# Reading an antibody interface with ThiS

The surface this antibody Fv covers is made of strands, an adjoining loop and a short helix. It belongs to the sulfur carrier protein ThiS from Parapedobacter.

Target sequence: MEITINQQTVSVNQGISLAAVLSDYGVQEPKGVAVAVNETVVPQKHWHAALLQPNDRLTIIKAAQGG

Starting design: VH: QVQLVQSGAEVKKPGASVKVSCKASGYTFTDSTIHWVRQAPGQGLEWMGYILPKTDYTNYHQNFKDRVTMTRDTSISTAYMELSRLRSDDTAVYYCAREDLSGDQTYAFDPWGQGTTVTVSS VL: DIVMSQSPSSLSASVGDRVTITCKSSQSATDVFENLNFLAWYQQKPGKSPKLLIYWGSTRESGVPDRFSGSGSGTDFTLTISSLQPEDFATYYCQQEWADDTFGQGTKLEIK

Every structure and binding effect described here is predicted by computation, not measured. HC and LC mark the binder's heavy and light chains, and residues with neither prefix belong to the target. Numbering is sequential along each chain.

## The heavy chain at the loop and helix

Do HC Y57F and HC E99F together leave binding intact? No, they are predicted to impair it severely. In the start, HC Y57 lies against target H48 and A49, while HC E99 forms a salt bridge with K45 and a hydrogen bond with H46. Phenylalanine can make neither polar link, a plausible cause, but the variant cannot be placed reliably on the target and this step does not separate the substitutions.

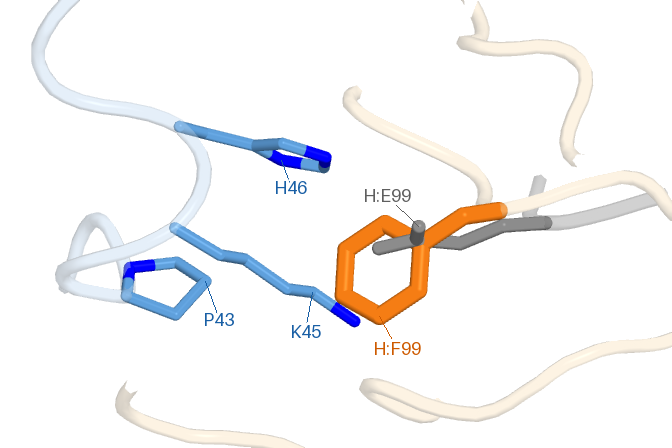
HC E99F beside target P43, K45 and H46, with the old side chain gray, the new one orange and the target blue. Dashes in these pictures mark polar contacts in a single prediction; the description keeps to bonds found in a majority of the models.

## The light-chain loops and CDR-H3

Does pairing HC L101I with LC D31V help or harm predicted binding? It helps, and both are carried forward. HC 101 only grazes H46 either way. LC 31 gives up packing on V41 for light contact with A34, A64 and Q65, while nearby LC S28 and LC V32 gain hydrogen bonds to the target's tail. CDR-L1 may settle differently without the charge, though neither substitution can be credited alone.

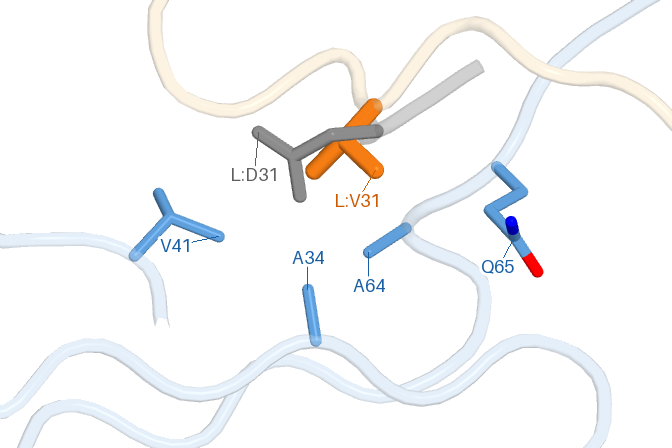
LC D31V with target A34, V41, A64 and Q65.

Where does LC E34F stand relative to the best design so far? Level in predicted binding, so it is not kept at this step. The glutamate hardly reaches E39, whereas the ring covers hydrophobic A34, V35, A36 and V41. However, the hydrogen bonds to the tail disappear, which may cancel the benefit.

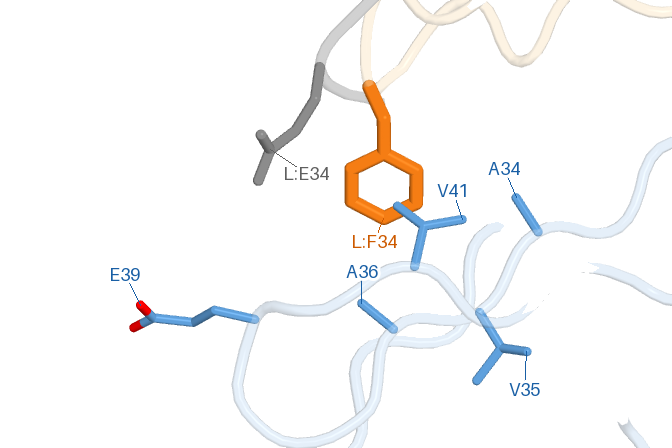
LC E34F with target A34, V35, A36, E39 and V41.

Do LC V32T and LC W98L give better affinity than the best design so far? No, predicted affinity is poorer. The CDR-L3 tryptophan spans A34, V41, P43 and Q44; leucine keeps the backbone hydrogen bonds to Q44 and K45 but packs only against P43. LC 32 loses its hold on A64, and LC S28 its bonds to the tail. Either the smaller side chain or the released tail could be responsible.

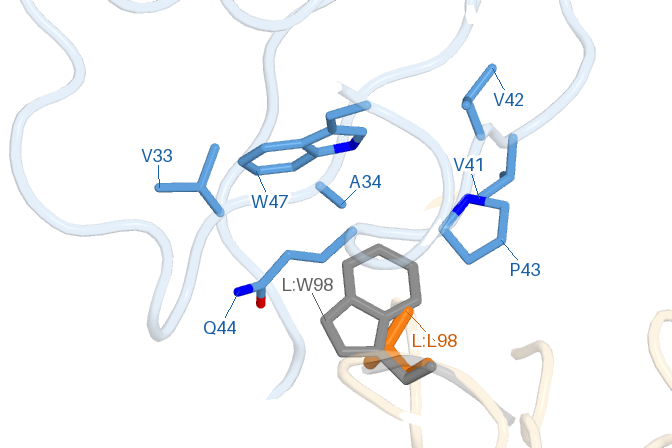
LC W98L with target A34, V41, P43, Q44 and their neighbors.

What is the predicted binding consequence of LC S28H with LC D100K? None, and neither is retained. Histidine rests on G66 in place of serine's hydrogen bonds to Q65 and G66. LC 100 stays at the fringe of K45, perhaps too loosely engaged for the charge reversal to matter.

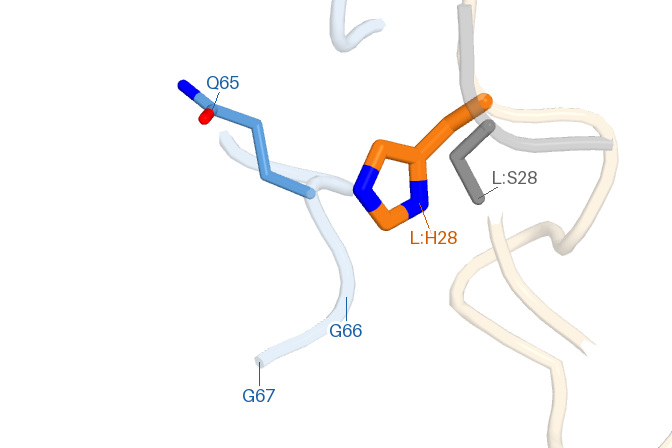
LC S28H with target Q65, G66 and G67.

## CDR-H1 beside the helix

Does HC T33Y weaken the interaction? No, the modelled interaction tightens, and tyrosine joins the best design so far. Threonine scarcely meets H46, but the larger ring lies against both H46 and A49, and HC Q105 gains contact with T40. The tyrosine probably fills space that threonine leaves open.

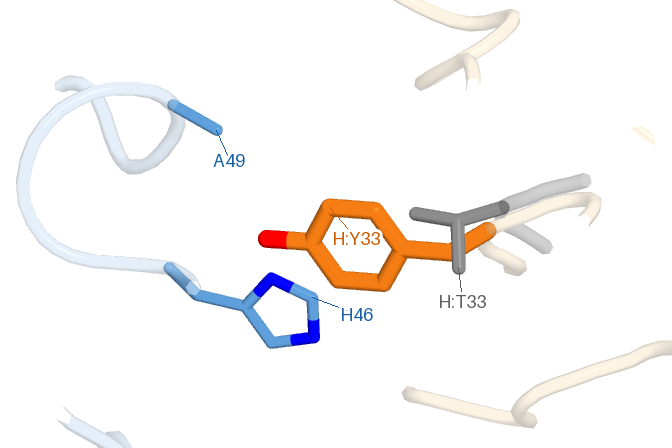
HC T33Y with target H46 and A49.

## The hydrophobic strands and adjoining loop

Do LC E34F and LC E97T together leave binding intact? Yes, they improve predicted binding, and both are kept. LC F34 trades a faint contact with E39 for packing on A34, A36, V41 and I61, as LC F33 withdraws from A36, V41 and T59. LC 97 keeps its backbone hydrogen bond to K45, and HC Y107 gains one. Since LC E34F alone is neutral in an earlier background, the gain may depend on the threonine or on the combination.

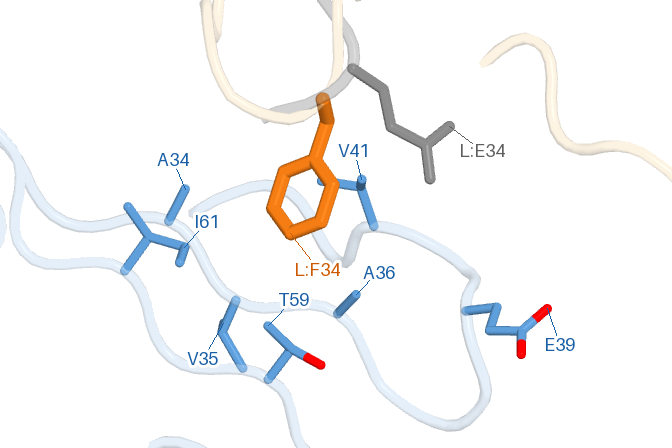
LC E34F with target A34, A36, E39, V41, I61 and their neighbors.

Does LC F34Y help or harm? Neither, really, in predicted binding, so phenylalanine stays. Tyrosine still covers A36 and V41 but leaves A34 and I61, suggesting that an aromatic ring here need not reach the whole patch.

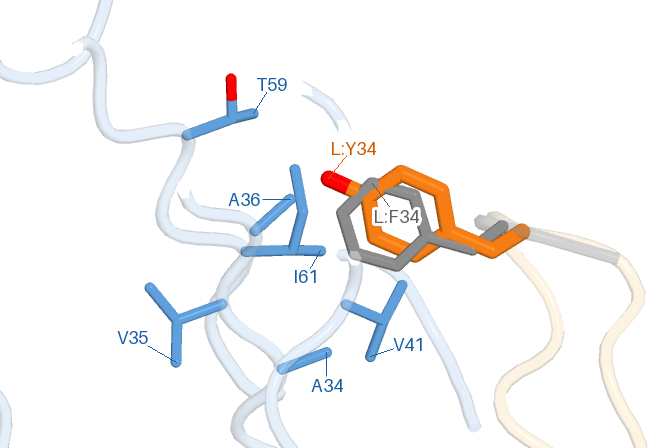
LC F34Y with target A34, V35, A36, V41, T59 and I61.

Where does HC Y107I with LC F34G stand against the best design so far? Behind it in predicted binding. HC Y107 packs on V41 and P43 and hydrogen-bonds to the V41 backbone and to K45; isoleucine retains only the P43 contact. Glycine leaves the strands without a side chain from LC 34, although LC F33 moves back onto them. LC W98 also loses contacts, so the cost may be spread over several positions.

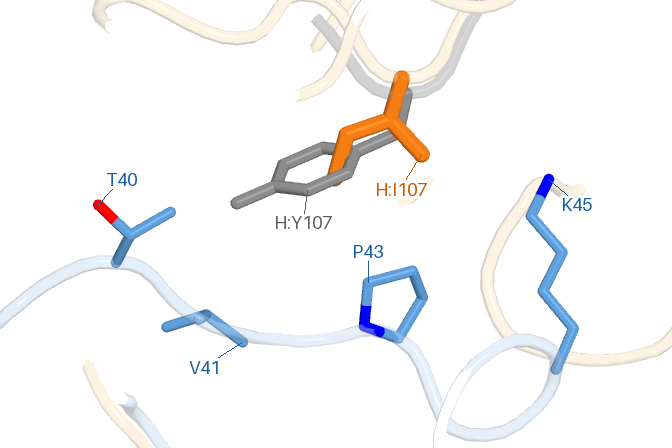
HC Y107I with target T40, V41, P43 and K45.

Do LC F33I and LC T97L give better affinity? No, computed affinity is poorer. Isoleucine meets I61 just as phenylalanine does, while leucine loses the backbone hydrogen bond to K45 and only brushes that residue and P43. The bulkier leucine may shift CDR-L3, but removing the ring at LC 33 could contribute too.

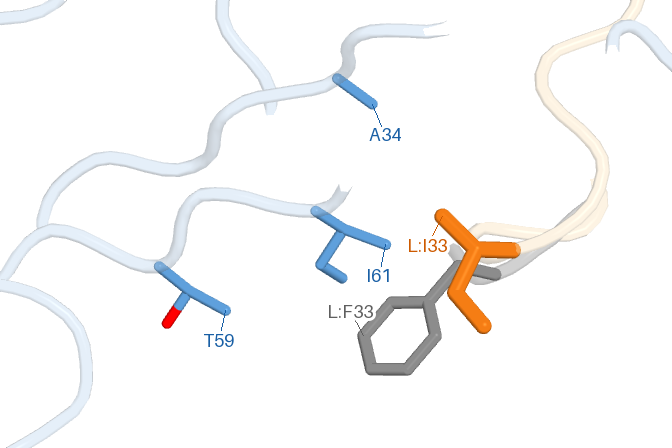
LC F33I with target A34, T59 and I61.

What verdict describes predicted binding after HC Y107V with LC F34I? Decline. Valine keeps P43 but loses the tyrosine's hydrogen bonds and its packing on V41. At LC 34, isoleucine reaches only V41. Hydrophobic character alone seems insufficient at one or both sites, perhaps because branched side chains lack the reach of rings.

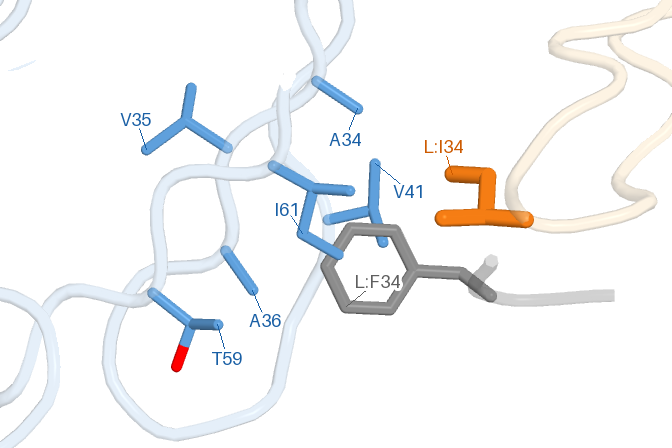
LC F34I with target A34, V35, A36, V41, T59 and I61.

## Around target K45

Does HC H35Q weaken the interaction? No, the predicted interaction is essentially unaffected, and histidine stays. Histidine skims K45, and glutamine skims K45 and H46. Neither engages firmly, which may explain the tolerance.

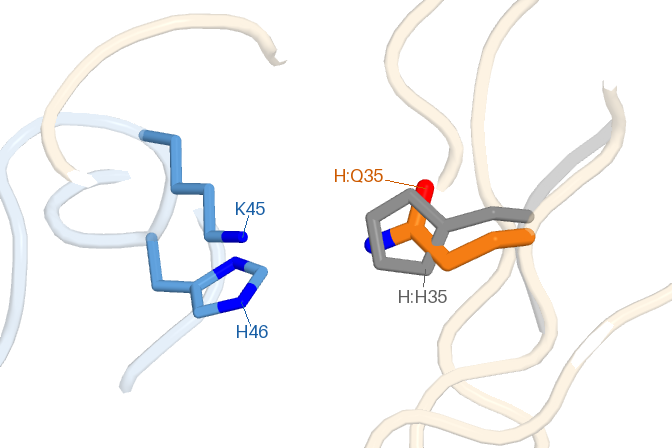
HC H35Q with target K45 and H46.

Is binding left intact by LC T97W with LC A99N? No, it is predicted to suffer greatly. Tryptophan presses against K45, and the backbone hydrogen bonds to that lysine from LC 97 and HC Y107 vanish. LC W98 also loses a hydrogen bond to Q44, and LC F34 leaves I61. LC 99 remains marginal to Q44 and K45, so crowding by tryptophan is a reasonable inference, though it is not tested alone.

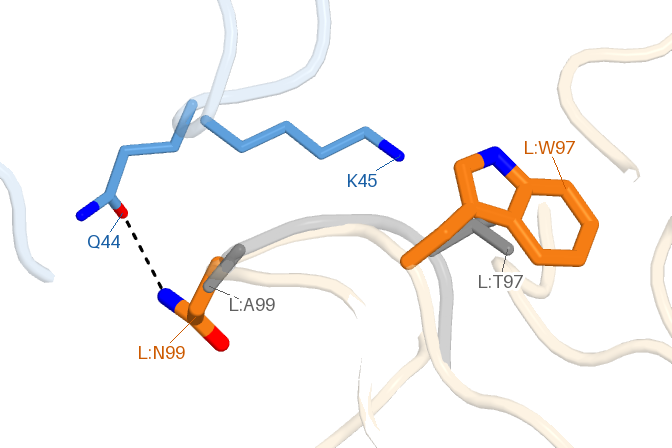
LC T97W and LC A99N with target Q44 and K45.

## CDR-H2 at the helix, CDR-L1 at the strands

Does HC Y57F by itself help or harm predicted binding? Neither, and tyrosine is retained. Both rings rest on H48 and A49, so the hydroxyl appears dispensable. This points to HC E99F as the likelier cause of the large loss in the first step, although the background differs.

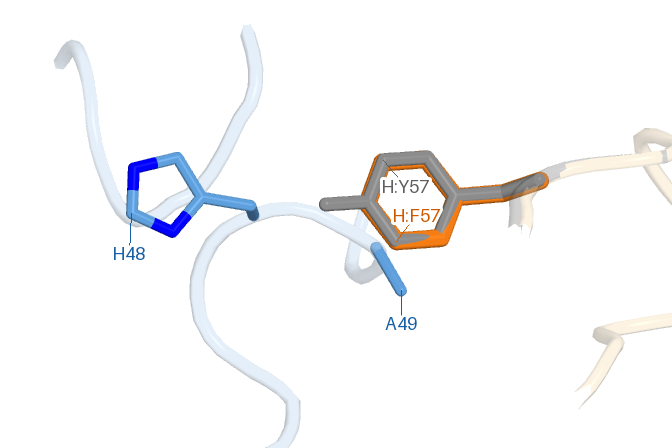
HC Y57F with target H48 and A49.

Where do HC Y50A and LC F34H put the binder relative to the best design so far? Behind it in modelled binding. Alanine loses the tyrosine's hydrogen bonds to H46 and the K45 backbone, along with its packing on H46 and A49. The more polar histidine finds no stable contact on the hydrophobic strands. Contacts from HC E99, HC Q105 and LC T97 also lapse, and the blame cannot be divided between the substitutions.

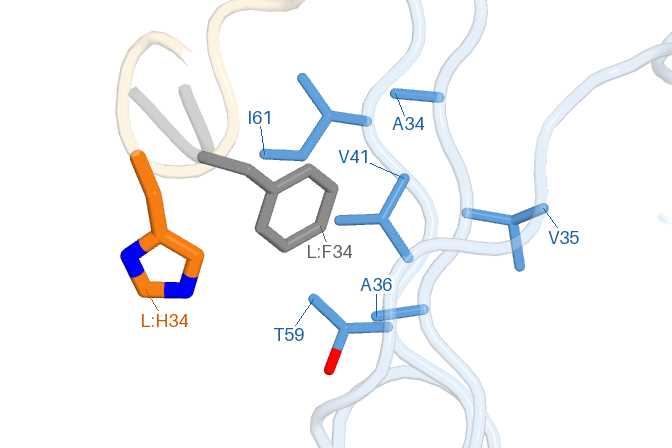
LC F34H with target A34, V35, A36, V41, T59 and I61.

## The whole interface

The best design overall carries HC T33Y, HC L101I, LC D31V, LC E34F and LC E97T. It is predicted to bind far better than the start, with a confidently modelled interface.

Final design: VH: QVQLVQSGAEVKKPGASVKVSCKASGYTFTDSYIHWVRQAPGQGLEWMGYILPKTDYTNYHQNFKDRVTMTRDTSISTAYMELSRLRSDDTAVYYCAREDISGDQTYAFDPWGQGTTVTVSS VL: DIVMSQSPSSLSASVGDRVTITCKSSQSATVVFFNLNFLAWYQQKPGKSPKLLIYWGSTRESGVPDRFSGSGSGTDFTLTISSLQPEDFATYYCQQTWADDTFGQGTKLEIK

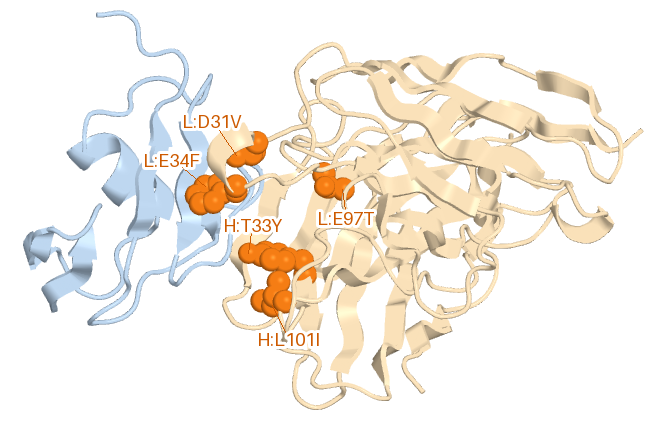
The final complex, with the target pale blue, the binder pale orange and side chains that differ from the start as orange spheres.

So what does ThiS want from a binder? Around target K45 and H46, the predictions favor polar partners framed by rings. HC E99 and LC D101 supply salt bridges to the lysine, HC Y50 and HC Y107 combine hydrogen bonds with packing, and a compact threonine at LC 97 leaves its backbone bond to K45 in place. Toward the helix, they favor tyrosine at HC 33, the only gain traced to a single substitution, and accept tyrosine or phenylalanine at HC 57.

Across the strands, V41 and P43, they favor broad aromatic cover from LC F33, LC F38, LC W98 and phenylalanine or tyrosine at LC 34. The cautions come from paired substitutions and are therefore less certain: avoid replacing the acid at HC 99 with a hydrophobic ring, putting bulky hydrophobic side chains at LC 97, or shrinking the aromatic residues that carry the interface.